Scientist: The target is bacterial D,D-heptose 1,7-bisphosphate phosphatase: MHKAIFLDRDGTINEEMGYINHISRFKIFPFTFDAIKLLKECGYKIIVITNQAGLARGYFSEEVLQSVHDKLMDEAQKTGAGIDKIYYCPHLPGAAVKKYDRDCSCRKPKTGMLEKARDELNIDLSRSVMIGDRYKDMQFGWKMGLKTVLVLSGYGKGEYTHQREQWEREPDMVAENLLEAAQEICKTHSS

The starting antibody Fv, numbered sequentially along each chain, is: VH: EVQLVQSGAEVKKPGESLKISCKGSGYNFDYSSIGWVRQMPGKGLEWMGDIFLDDDDAYYSEKFKVQVTISADKSISTAYLQWSSLKASDTAMYYCARRGVEKGELKTYWGQGTLVTVSS VL: DIVMTQTPLSLSVTPGQPASISCRSSQSLLNVNGKNLLHWYLQKPGQSPQLLIYEASNRAEGVPDRFSGSGSGTDFTLKISRVEAEDVGVYYCMQALNMPLTFGQGTKVEIK

Colleague: All structures and binding effects here are predicted by a model, not measured in a laboratory.

Scientist: What happens with heavy-chain D57W and A58W, in CDR-H2?

Colleague: Predicted affinity decreases sharply. In the starting design, our template, heavy-chain D57 forms a salt bridge with target K136, and heavy-chain A58 makes a backbone hydrogen bond to target R134. The variant has no reliable pose, but lost charge and added bulk are plausible causes.

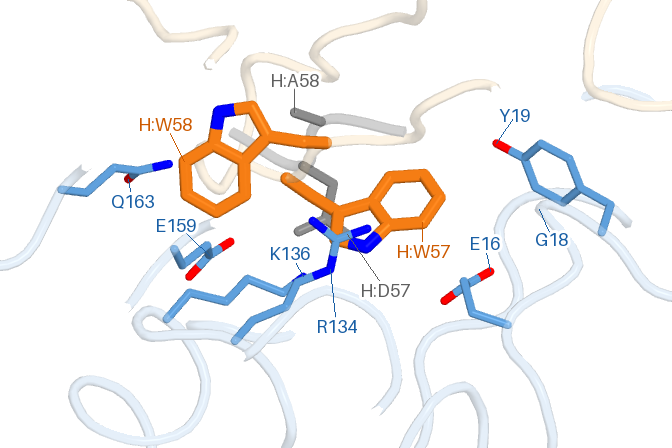
Heavy-chain D57W and A58W are overlaid on the template's pose near target R134 and K136, with old side chains gray, new ones orange and target residues blue. The close-ups each come from a single predicted structure, whose polar contacts are dashed; the text follows the consensus of the predictions, so the two can differ.

Scientist: And heavy-chain F52D in CDR-H2, with light-chain L97S in CDR-L3?

Colleague: That pair is predicted to bind far worse. Heavy-chain F52 originally rests against target R57, while light-chain L97 only grazes target N21. The new contacts are uncertain, though aspartate may be a poor substitute for a ring lying against arginine.

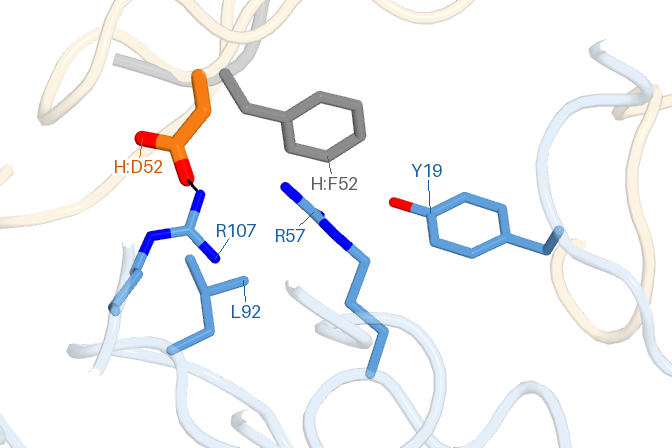
Heavy-chain F52D is shown with target Y19 and R57.

Scientist: What about heavy-chain Y31I in CDR-H1 and D57W, plus light-chain V32F in CDR-L1 and L97D?

Colleague: The variant comes out far behind in the prediction and cannot be placed with confidence. In the template, heavy-chain Y31 meets target P93, and light-chain V32 meets target F60 and S61. The charge facing target K136 is removed again, but any of the four mutations could contribute.

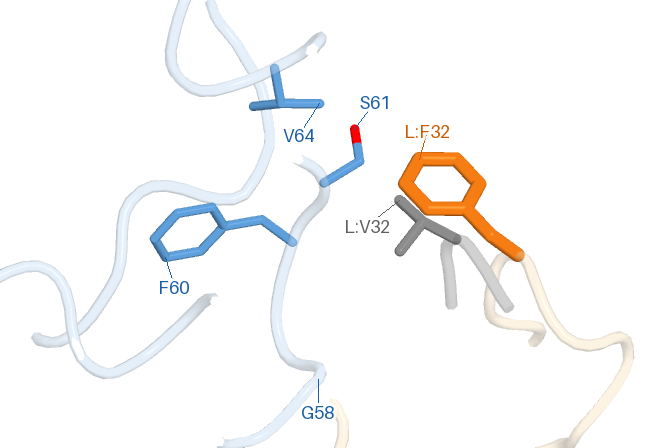
Light-chain V32F is overlaid on the template's pose beside target F60 and S61.

Scientist: Suppose we combine heavy-chain F52Q and D55E with light-chain V32Q and M99D?

Colleague: This is expected to reduce affinity greatly. Beforehand, heavy-chain D55 pairs with target R107, and light-chain M99 lies against target G18 and Y19. No dependable pose emerges; making three hydrophobic side chains polar may sacrifice too much packing.

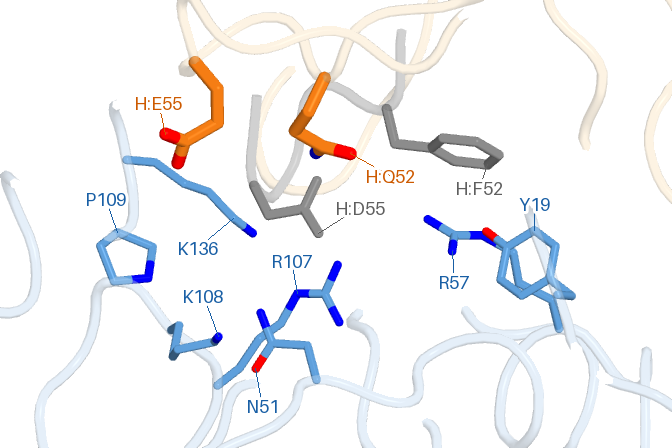
Heavy-chain D55E and F52Q are overlaid on the template's pose near target R57 and R107.

Scientist: How do heavy-chain F52W, A58W and Y59W fare with light-chain V32T?

Colleague: They are predicted to bind much worse. The template's heavy-chain Y59 fits against target G18 and Y155. Three tryptophans could overcrowd CDR-H2, although the variant's placement is too uncertain to show that.

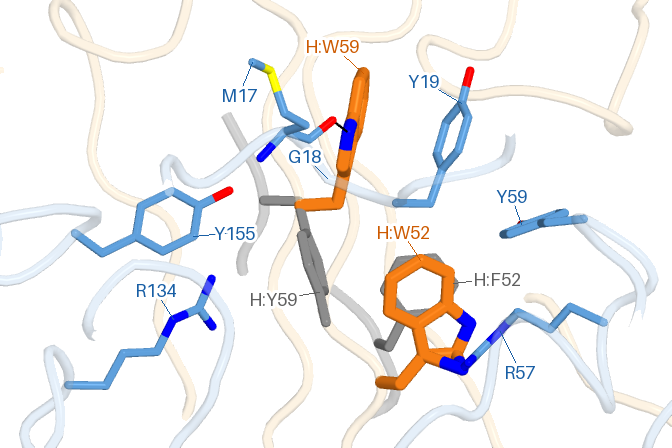
Heavy-chain Y59W and F52W appear with target G18, R57 and Y155.

Scientist: What about heavy-chain K103G in CDR-H3 and light-chain N98Q in CDR-L3?

Colleague: Predicted affinity increases greatly, and this becomes the template. Light-chain Q98 stays against target R25 but loses asparagine's hydrogen bond to target N21. Heavy-chain 103 has no stable contact either way, while heavy-chain F52 and Y59 both gain packing against target Y19. The interface may settle differently, but neither mutation can be credited alone.

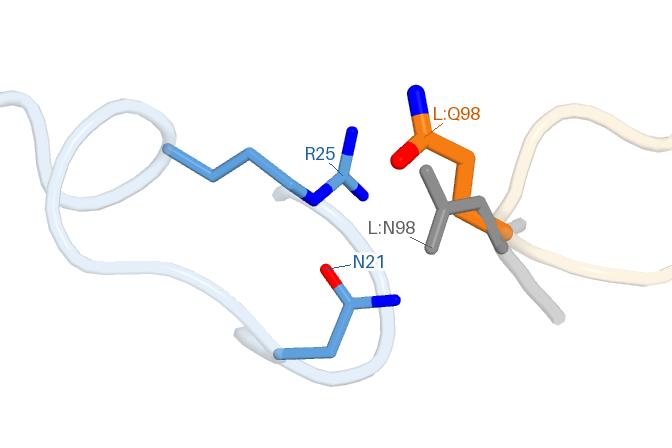
Light-chain N98Q is shown beside target N21 and R25.

Scientist: And heavy-chain E105I in CDR-H3, with light-chain V32Y?

Colleague: This variant is predicted to bind better, and both mutations carry forward. Light-chain V32 has no persistent contact in the current template, whereas tyrosine reaches target G58, F60 and S61 and hydrogen-bonds to the G58 backbone. Its longer reach plausibly helps, though heavy-chain E105I could contribute without a steady contact.

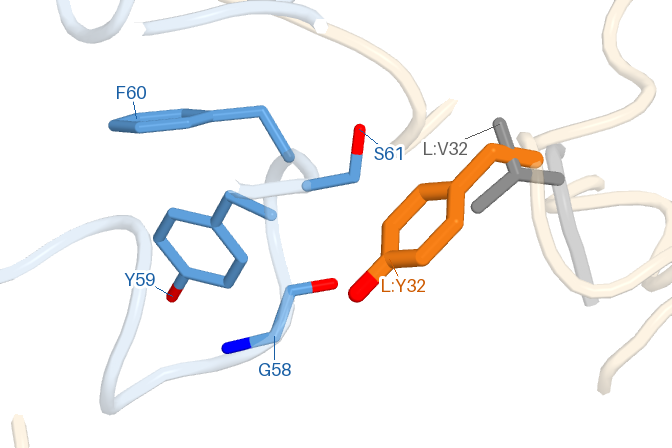
Light-chain V32Y appears with target G58, F60 and S61.

Scientist: What do heavy-chain F52Y and D56S do in CDR-H2?

Colleague: They are expected to reduce affinity. Heavy-chain Y52 keeps the ring's contacts with target Y19, R57 and Y59, adding a hydrogen bond to the last. Heavy-chain S56, however, loses aspartate's backbone hydrogen bond to target K136. The aspartate may help hold the loop near that lysine.

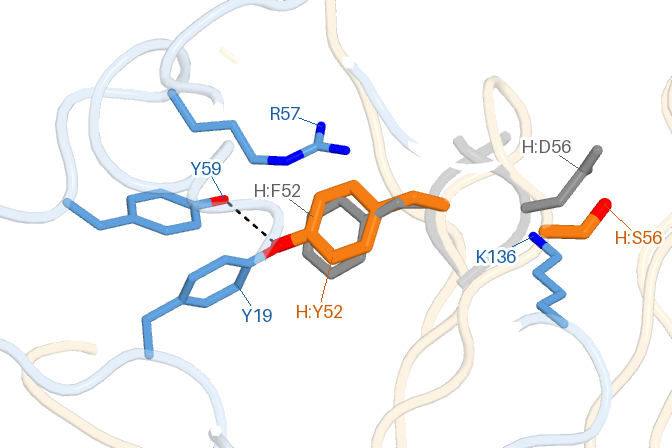
Heavy-chain F52Y and D56S are shown with target Y19, R57, Y59 and K136.

Scientist: How about heavy-chain Y31W with light-chain Y32F?

Colleague: Predicted affinity is about the same, so the template stays. Heavy-chain W31 loses tyrosine's packing against target P93 and G94. Light-chain F32 still covers target G58, F60 and S61 without the hydrogen bond, suggesting that the hydroxyl is dispensable.

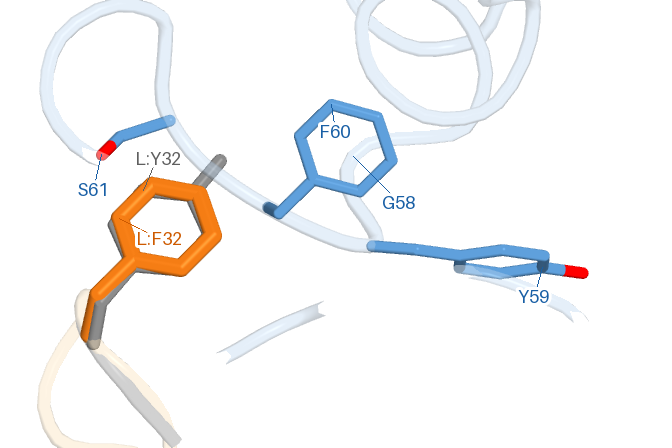
Light-chain Y32F is drawn beside target G58, F60 and S61.

Scientist: And heavy-chain Y31K with light-chain M99L?

Colleague: They come out level in the prediction and are not kept. Heavy-chain 31 again lets go of target P93 and G94. Light-chain L99 retains contact with target G18 and the backbone hydrogen bond to target R25, but misses target Y19. Both losses appear tolerable.

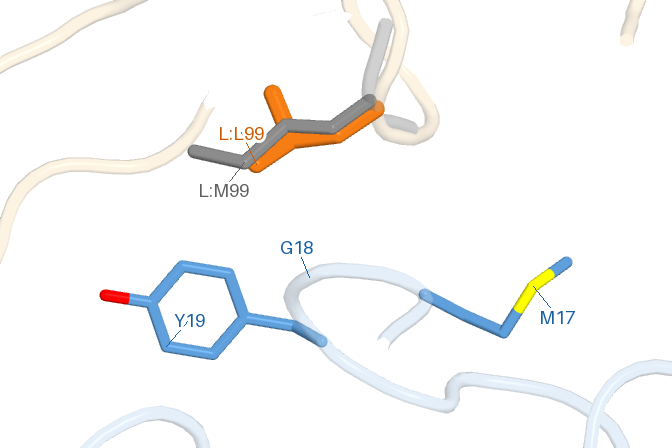
Light-chain M99L appears with target G18 and Y19.

Scientist: What if heavy-chain Y31K joins V101S and E102T in CDR-H3, plus light-chain Q98E?

Colleague: That set is expected to enhance affinity and becomes the template. Light-chain E98 adds a salt bridge to its packing against target R25. Heavy-chain K31 only brushes target P93 and G94, and heavy-chain 101 and 102 still lack stable contacts. Elsewhere, heavy-chain I105 gains contact with target Y59, heavy-chain Y59 leaves target Y155, and heavy-chain R99 approaches the similarly charged target R57. The salt bridge is a tempting explanation, but its effect is not isolated.

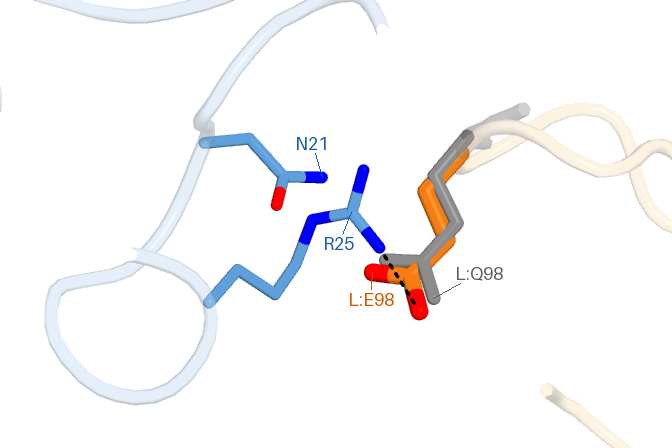
Light-chain Q98E is shown with target N21 and R25.

Scientist: What does reversing that with light-chain E98Q do, alongside heavy-chain F52Y?

Colleague: Predicted affinity hardly moves, and the template stands. Light-chain Q98 trades the salt bridge for a hydrogen bond to target N21. Heavy-chain Y52 gains one to target Y59, as does heavy-chain Y59 to target Y19. Either these compensate, or the salt bridge matters little.

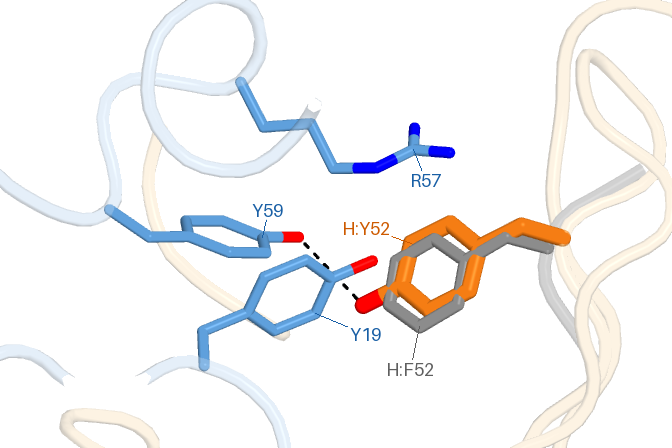
Heavy-chain F52Y is drawn with target Y19, R57 and Y59.

Scientist: How do light-chain L97E and M99Q fare in CDR-L3?

Colleague: They come out behind in the prediction. Light-chain E97 keeps the backbone hydrogen bond to target N21 and adds further hydrogen bonding there. Light-chain Q99 holds on to target Y19 and R25 but loses G18. Position 99 may prefer a hydrophobic side chain, though the new charge at 97 could also be responsible.

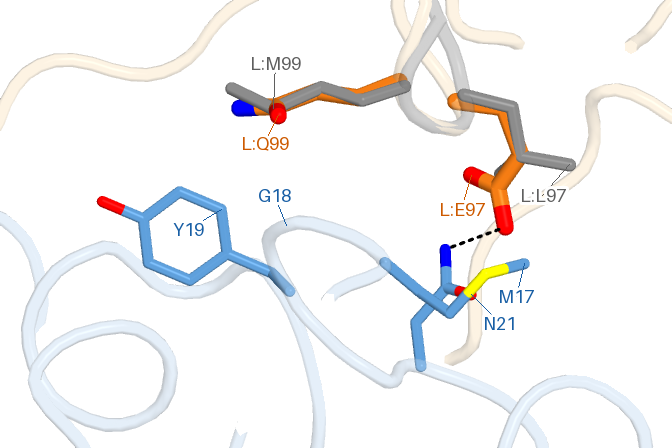
Light-chain M99Q and L97E appear with target G18, Y19 and N21.

Scientist: And heavy-chain F52Y with light-chain N33Q in CDR-L1?

Colleague: The pair is predicted to bind about as well as the template, which is retained. Hydrogen bonds again form from heavy-chain Y52 to target Y59 and from heavy-chain Y59 to target Y19. Light-chain 33 goes from no steady contact to merely skimming target G58.

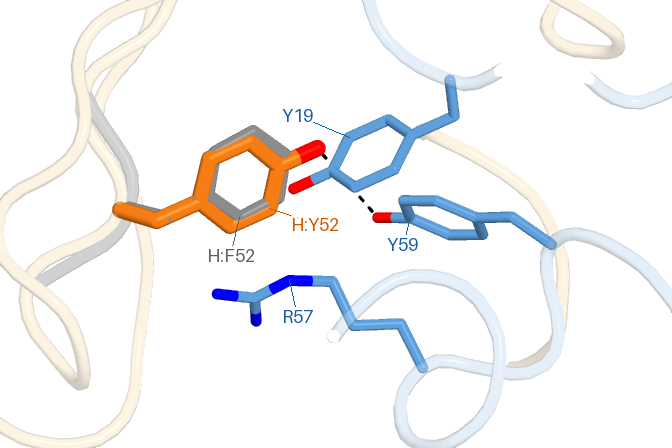
Heavy-chain F52Y is shown among target Y19, R57 and Y59.

Scientist: What about heavy-chain F52Y with light-chain N58K in CDR-L2?

Colleague: Expected affinity is essentially unchanged, so neither is kept. Light-chain 58 makes no lasting contact before or after, and heavy-chain Y52 again hydrogen-bonds to target Y59. F52Y thus looks neutral, pointing to heavy-chain D56S as the likely cost when those two are paired.

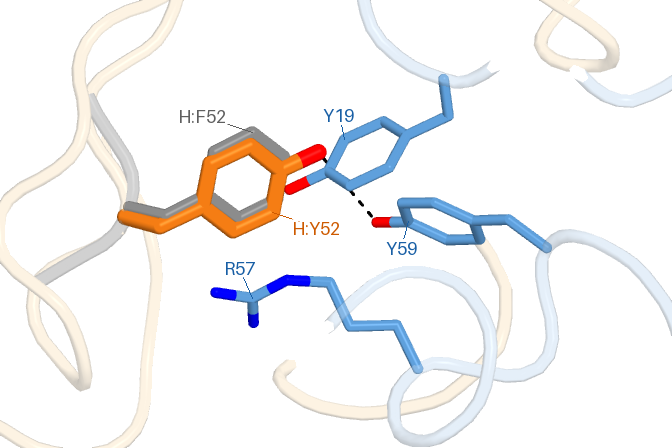
Heavy-chain F52Y appears beside target Y19, R57 and Y59.

Scientist: Which design is best overall?

Colleague: The one with heavy-chain Y31K, V101S, E102T, K103G and E105I, plus light-chain V32Y and N98E. It is predicted to bind far better than the start, with a confidently modelled interface: VH: EVQLVQSGAEVKKPGESLKISCKGSGYNFDKSSIGWVRQMPGKGLEWMGDIFLDDDDAYYSEKFKVQVTISADKSISTAYLQWSSLKASDTAMYYCARRGSTGGILKTYWGQGTLVTVSS VL: DIVMTQTPLSLSVTPGQPASISCRSSQSLLNYNGKNLLHWYLQKPGQSPQLLIYEASNRAEGVPDRFSGSGSGTDFTLKISRVEAEDVGVYYCMQALEMPLTFGQGTKVEIK

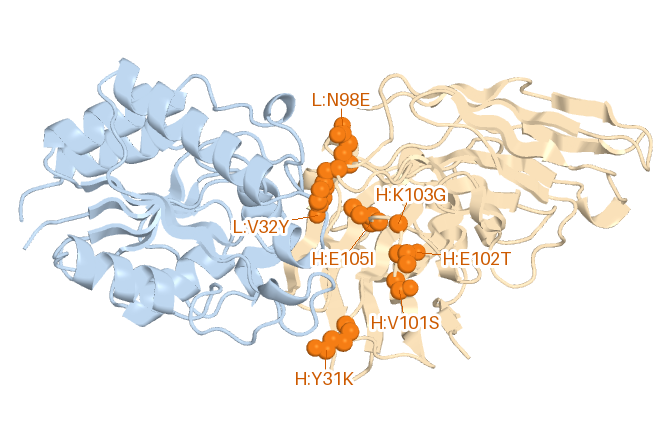
The whole complex shows the target in pale blue and the binder in pale orange, with side chains that differ from the start as orange spheres.

Scientist: So what does this target want from a binder?

Colleague: The predictions favor an acidic CDR-H2, with heavy-chain D54 and D55 facing target R57, and heavy-chain D56 and D57 facing target K136. Aromatic rings at heavy-chain 52 and 59 meet target Y19. Heavy-chain framework residues, including Y60, K65 and V66, cover target Y155, K157 and H162, although no variant tests them.

On the light chain, the predictions favor an aromatic ring at 32, glutamate or glutamine at 98 beside target R25, and methionine or leucine at 99 against target G18. They disfavor combinations that put tryptophans into CDR-H2, remove its aspartates, or place polar, nonaromatic side chains at heavy-chain 52 or light-chain 99. Every variant carries several mutations, so each preference remains an inference.